Side-chain chemistry of a minibinder for an actinomycete MarR-type protein

This site on an HTH marR-type domain-containing protein from Actinomycetes posed a mixed chemical problem. Aromatic and aliphatic side chains lay among arginines, so a binder had to cover a greasy surface while accommodating positive charge.

Target sequence: MTYVPGTEGCLSFLVRHAWLSMRGVVAEVLAAHELSVAQFGSLMLLDEEPGITVAELARKVSSTRQSANEMLAGMERAGMLERQPHPTDRRAQQVFLTDAGRERLRAATPEVFAVEARLEAEFSAAERDVVRRWLSTMTQASDAHGEEIPTG

Starting minibinder, 69 residues: GLSPEERERALRKLRRMYRSYARRAEELRRQLREAGDNPARREEYREAIADVYDMMAIIKTLIARLESQ

Backbone model:
Amino acid sequence: MTYVPGTEGCLSFLVRHAWLSMRGVVAEVLAAHELSVAQFGSLMLLDEEPGITVAELARKVSSTRQSANEMLAGMERAGMLERQPHPTDRRAQQVFLTDAGRERLRAATPEVFAVEARLEAEFSAAERDVVRRWLSTMTQASDAHGEEIPTG
Amino acid sequence: GLSPEERERALRKLRRMYRSYARRAEELRRQLREAGDNPARREEYREAIADVYDMMAIIKTLIARLESQ
Repeated sequence: MTYVPGTEGCLSFLVRHAWLSMRGVVAEVLAAHELSVAQFGSLMLLDEEPGITVAELARKVSSTRQSANEMLAGMERAGMLERQPHPTDRRAQQVFLTDAGRERLRAATPEVFAVEARLEAEFSAAERDVVRRWLSTMTQASDAHGEEIPTG
Repeated sequence: GLSPEERERALRKLRRMYRSYARRAEELRRQLREAGDNPARREEYREAIADVYDMMAIIKTLIARLESQ
């Protein structure tokens, strides 16, 4: 298989470029909810996986442990989440949403999805589904470290 | 590899992208200075600036590789 050198033939470069474009648009929507893009992503993750550790959250949001701790401290001060000692590992802390964090996520989510829907409006549902499956596959391959990417 | 014409087109595109991201980084830095006491906006601007700088570094590497051909 031959990639054309440069930007247009490299999917990973295109994904990063697209991310930066989408980040800007989503960030403007989230400003009204006093959320950064990373904070919104963390709220979504915590809603899906309550009680993950700080280390697990840092890995899933592609951040350093230090950056994740700083963001979580800010979110905790804002009342969006709380940390609890891990039940079996006293050196770990689990992270949970508060009612206020869930409410902020609930309020912001439809506005983010509305913006994303507008950005992909020219694509059919089938095309959008293929893109979502592709992105999901890439994310799973990264999380699974060393496993083969599923093929159809 | 790329033909000389294809390589020059790729370089022009990369240089335009670099300048566009440089302008975006400058605007984000201005917004960070003007954010006042808004922790969420300051956090977003800092994160976005880091992302833009990382992308600019990647673009510079690609430009250097094409120029050495």

Nothing was measured: the structures were predicted, and every judgment about binding was drawn from them.

The starting binder met the target mainly through two helices. Substitutions were made in the binder, always on the best design so far, and were carried forward only where stated.

1. M to Y at position 17, E to A at 44, E to R at 47 and D to E at 54 together ranked lower. Binder E44 and E47 had formed salt bridges with target R23, and D54 with target R16. The variant could not be placed reliably, but removing both acids and adding an arginine near R23 plausibly hurt.

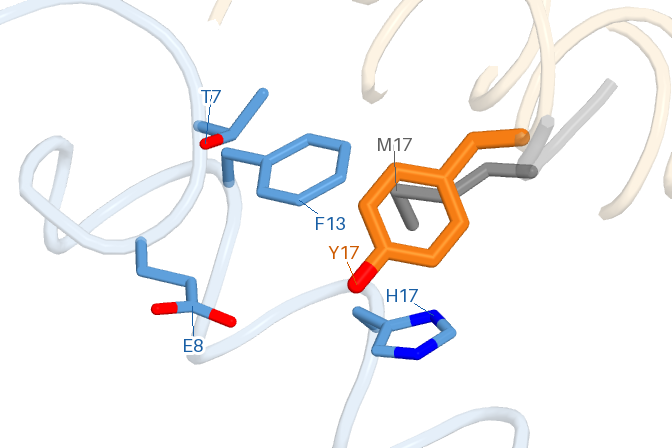
M to Y at position 17, with the old side chain gray, the new one orange and target T7, E8, F13 and H17 blue. In every panel, a dashed line is a polar contact in that particular model; the description keeps to bonds found in a majority of the models.

2. L to F at position 14 left the ranking essentially unchanged. This first-helix leucine had rested against target T7. The ring also reached target G6, to no evident benefit.

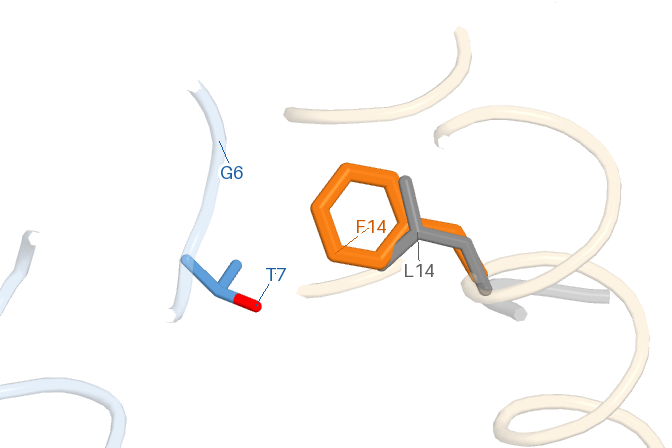
L to F at position 14, beside target G6 and T7.

3. K to R at position 13, Y to S at 21, A to N at 40 and D to S at 51 were predicted to make binding far worse. Binder Y21 had hydrogen-bonded to target H17, while D51 had engaged target W19, L20 and R23. No dependable pose emerged. Serine offers neither a ring nor a charge, though no single substitution could be blamed.

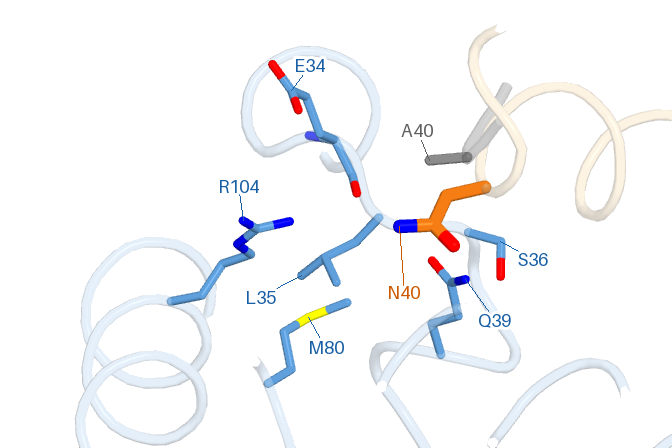
A to N at position 40, overlaid on the earlier pose near target E34, L35 and S36.

4. E to L at position 44 with L to A at 62 was disfavored by the calculation. On the second helix, binder E44 had paired with target R23 and hydrogen-bonded to the backbone of target V37, while L62 had touched target F13. The new placement was uncertain, but leucine cannot make those polar bonds and alanine has little reach.

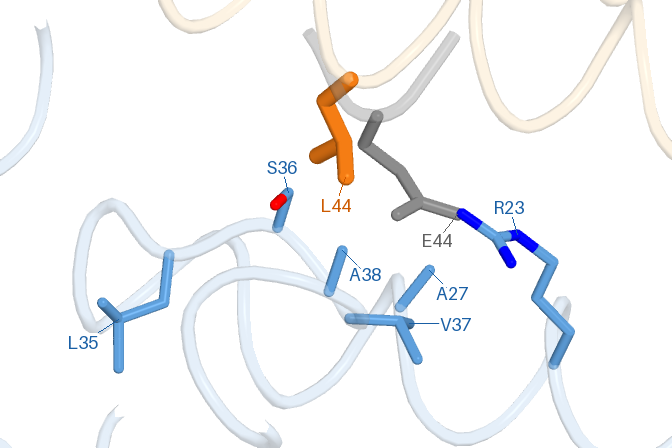
E to L at position 44, overlaid on the earlier pose near target R23 and V37.

5. Y to S at position 21 with A to K at 40 was expected to give a much weaker binder. Binder Y21 had covered target H17 and L20, and A40 had sat against target E34 and L35. Lost ring packing or crowding by lysine could explain this, though there was no trustworthy pose to check.

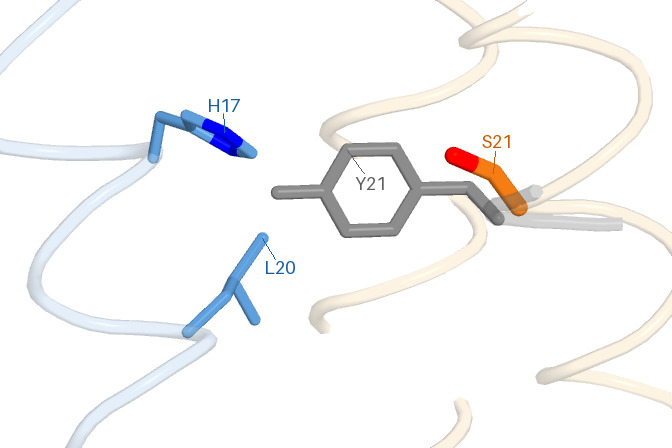
Y to S at position 21, overlaid on the earlier pose near target H17 and L20.

6. E to H at position 44 was predicted to bind worse. The binder's placement became uncertain. This lone substitution suggested that the carboxylate mattered, since a mostly neutral histidine cannot replace its salt bridge to target R23.

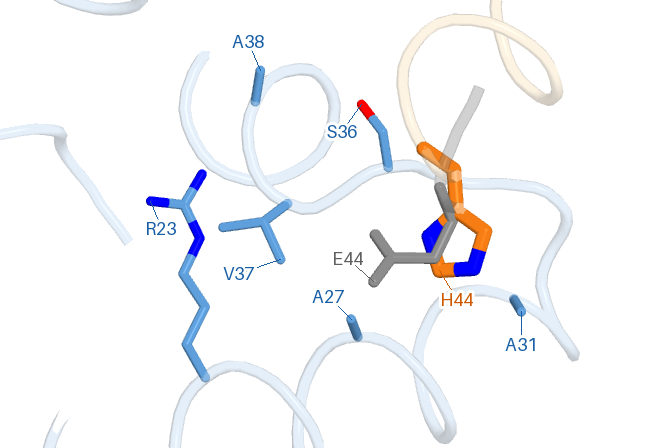
E to H at position 44, with target R23, S36 and V37.

7. With E to L at position 43, the modelled interface improved, and the substitution was kept. Glutamate had touched only target S36, whereas leucine also reached Q39, S67 and M71, probably suiting the nonpolar methionine. Nearby, binder R46 gained a salt bridge to target E70, and E47 a hydrogen bond to target S62.

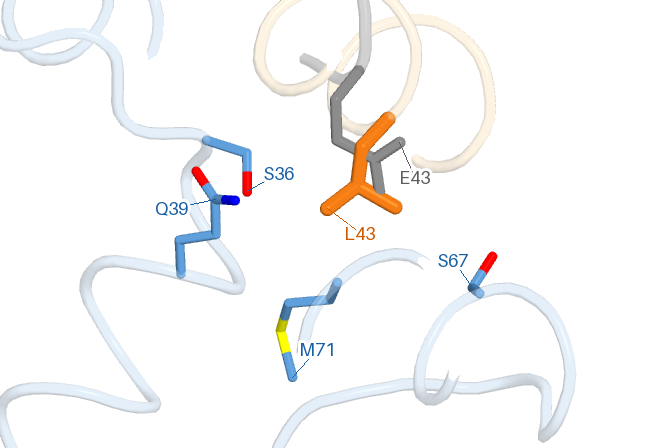
E to L at position 43, among target S36, Q39, S67 and M71.

8. P to E at position 39 with M to F at 55 ranked higher, and both were carried forward. Proline had made no steady contact, but binder E39 formed a salt bridge with target R77. Binder F55 met the same target F13, R16, H17 and L20 as methionine, perhaps filling the space better. Either could have supplied the gain, which came despite losing the bridge to target E70.

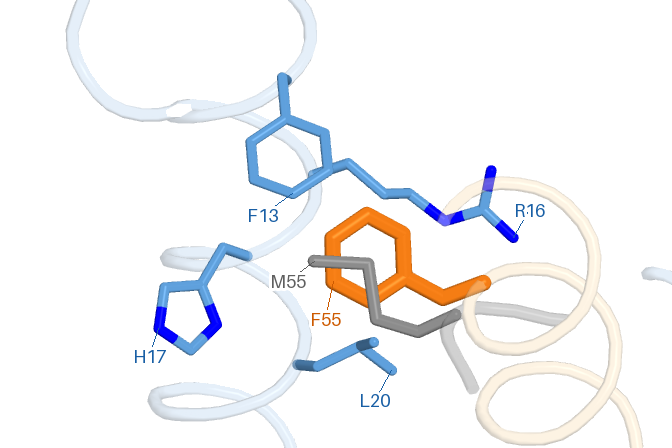
M to F at position 55, among target F13, R16, H17 and L20.

9. L to V at position 2, E to L at 6, R to K at 41 and V to A at 52 ranked far lower. Binder L2, in a loop, had lain against target P5, whereas valine only grazed target Y3. The other positions had little or no target contact, so the contacts did not explain so large a drop.

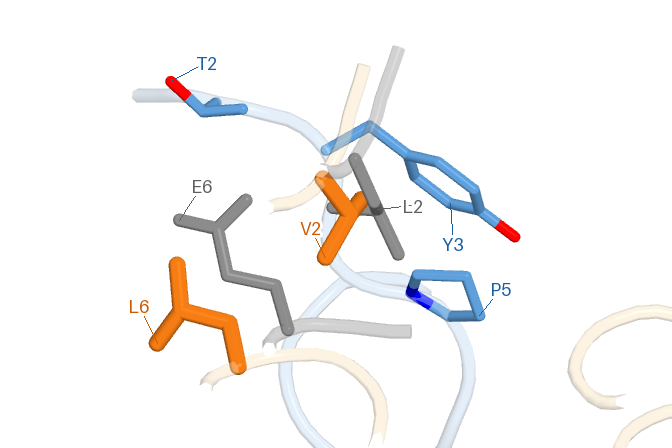
L to V at position 2 and E to L at 6, with target T2, Y3 and P5.

10. With E to D at position 6, L to F at 43, V to L at 52 and L to Y at 62, the modelled interface deteriorated. Binder F43 retained target M71 but lost S36 and Q39, suggesting that the ring fitted poorly. New packing of binder L52 against target L20, and Y62 against target T7, did not rescue the combination.

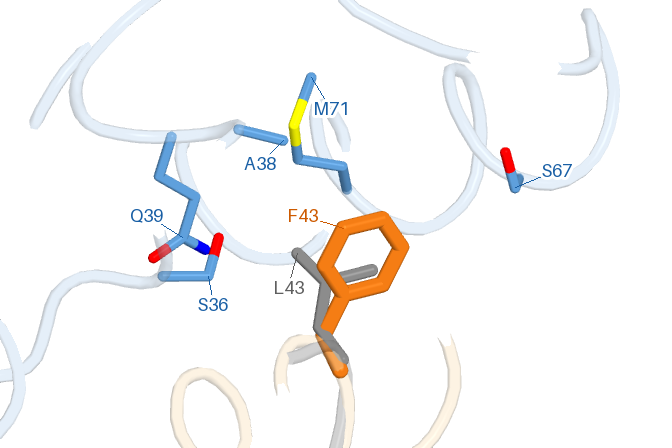
L to F at position 43, with target S36, Q39 and M71.

11. I to T at position 58 made no appreciable difference to the ranking and was not kept. Packing against target F13 gave way to a hydrogen bond with target R16, apparently an even trade.

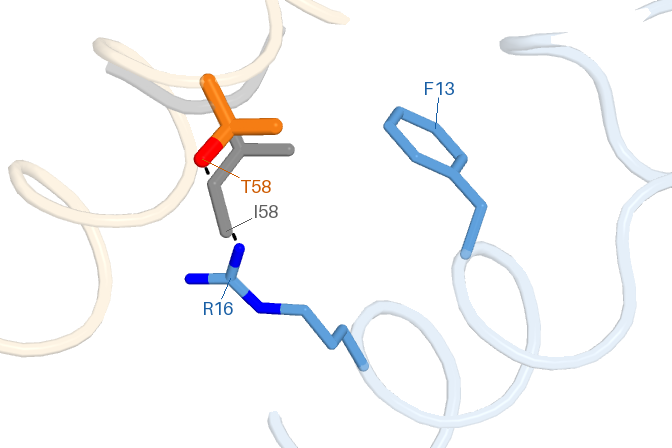
I to T at position 58, with target F13 and R16.

12. A to N at position 10, M to F at 17, A to S at 48 and D to E at 51 were favored by the calculation and joined the best design so far. The longer binder E51 kept the hydrogen bond to target W19 and the salt bridge to R23, adding packing against W19 while giving up a bridge to R16. Binder F17 retained target F13 and H17, and N10 and S48 made only glancing contact. The bridge to target E70 also returned, but credit could not be divided.

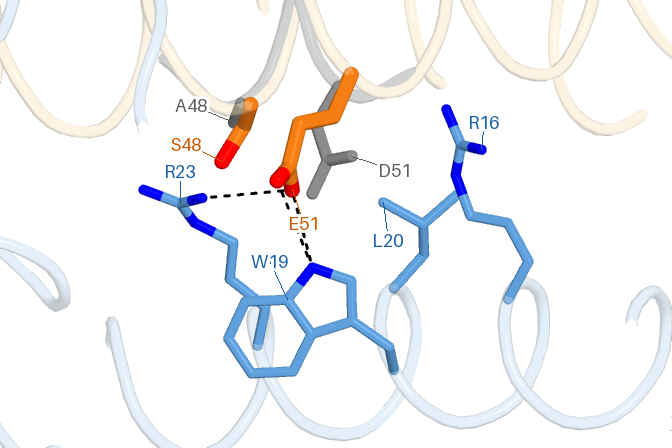
D to E at position 51 and A to S at 48, with target R16, W19, L20 and R23.

13. F to I at position 55 was expected to yield a weaker binder. Isoleucine still touched target F13, R16, H17 and L20, although binder L14 lost its contact with F13. The broad ring probably fitted this patch better than a smaller, branched side chain.

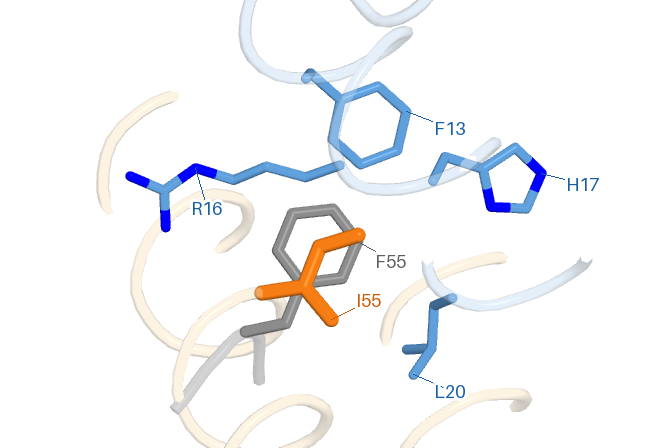
F to I at position 55, among target F13, R16, H17 and L20.

14. E to T at position 47 with E to P at 51 ranked lower. Both positions lost their salt bridges to target R23, though threonine hydrogen-bonded to it. Proline merely rested against target W19, without the hydrogen bond, and may also have strained the binder's second helix.

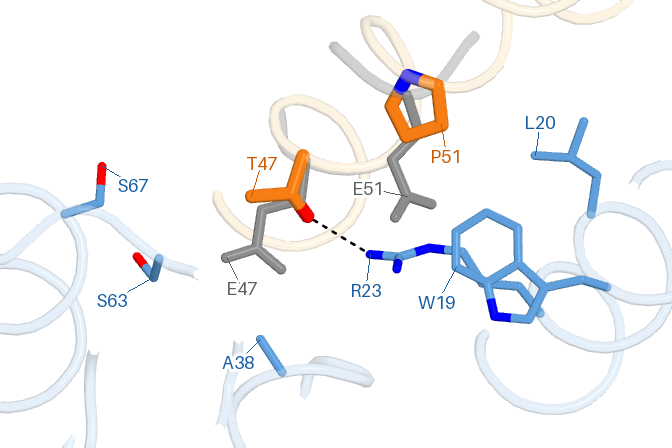
E to P at position 51 and E to T at 47, with target W19, L20 and R23.

15. F to N at position 17, E to V at 51, D to L at 54 and I to L at 58 were strongly disfavored. No reliable complex was predicted. The likely costs were the binder's ring against target F13 and H17 and its acid linking target W19 and R23, since positions 54 and 58 had only brushed target R16.

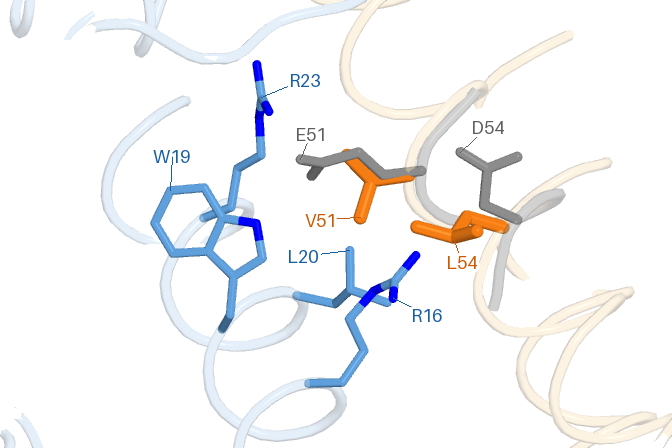
E to V at position 51 and D to L at 54, overlaid on the earlier pose near target R16, W19 and R23.

16. L to M at position 2 with E to R at 51 was predicted to bind far worse. Binder L2 had no steady contact by then, so suspicion fell on the charge reversal beside target R23. Repulsion was plausible, but the pose was too uncertain to show it.

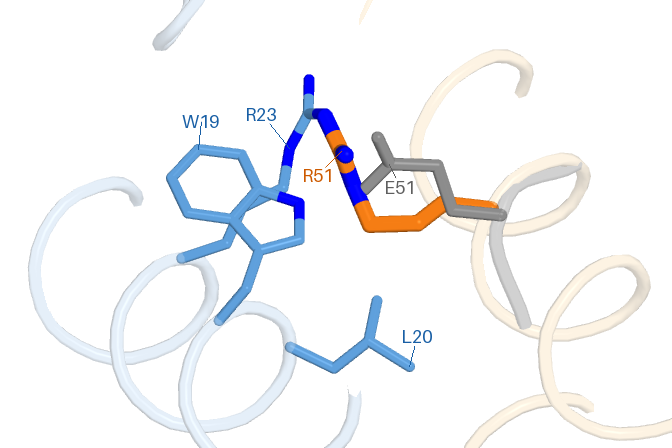
E to R at position 51, overlaid on the earlier pose near target W19, L20 and R23.

17. After L to F at position 14 and F to A at 55, the modelled interface deteriorated sharply. Binder A55 retained only target R16, losing F13, H17 and L20, while position 14 shifted from target F13 to C10. Uncovering the hydrophobic patch was the likely cause.

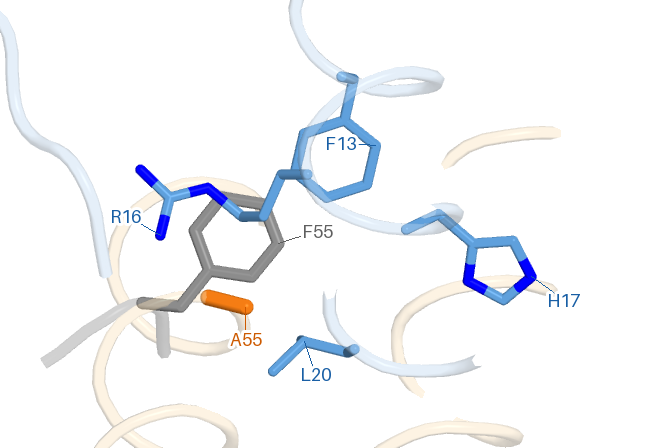
F to A at position 55, among target F13, R16, H17 and L20.

18. E to N at position 6, Y to F at 21, E to L at 47 and D to Y at 54 ranked much lower. The binder lost the hydroxyl suited to bonding with target H17, an acid paired with target R23 and another near target R16. Any of these might have mattered, and no credible pose was found.

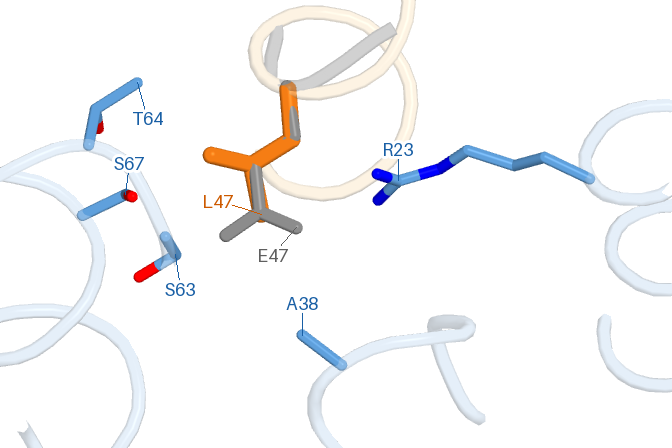
E to L at position 47, overlaid on the earlier pose near target R23, A38 and S67.

19. E to D at position 47, I to T at 58, K to R at 60 and L to M at 62 were expected to give a stronger binder and were kept. Binder D47 preserved the bridge to target R23, M62 still touched target F13, and R60 made no steady contact. Binder T58 hydrogen-bonded to target R16, which also gained a salt bridge from binder D54. Threonine alone had been neutral in trial 11, so any benefit from it presumably depended on its surroundings.

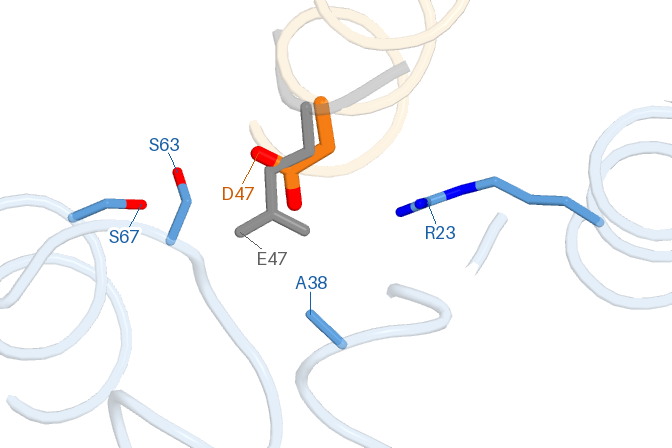
E to D at position 47, with target R23, A38, S63 and S67.

The design from trial 19 was the best overall, ranking far above the start with a confidently predicted interface.

Final sequence: GLSPEERERNLRKLRRFYRSYARRAEELRRQLREAGDNEARRLEYRDSIAEVYDFMATIRTMIARLESQ

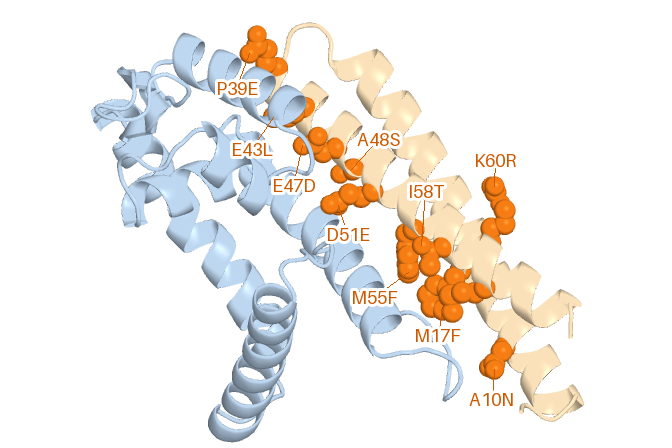
The final complex, with the target pale blue, the binder pale orange and side chains that differ from the start as orange spheres.

The predictions favored a binder that covered target F13, H17 and L20 with large hydrophobic side chains. The clearest case was phenylalanine at binder position 55, with F17 and Y21 supported only by combined substitutions. Leucine at binder position 43 suited a separate patch around target M71.

They also favored acids facing the target's arginines: binder E44, D or E at 47, and E51 around target R23, with E51 also bonding to target W19. Binder D54 and T58 at target R16, and E39 at target R77, belonged to the favored design without individual proof of benefit. The changes to avoid, by these calculations, were shrinking position 55, replacing E44, and combinations that replaced Y21 or removed or reversed the charge at 47 or 51.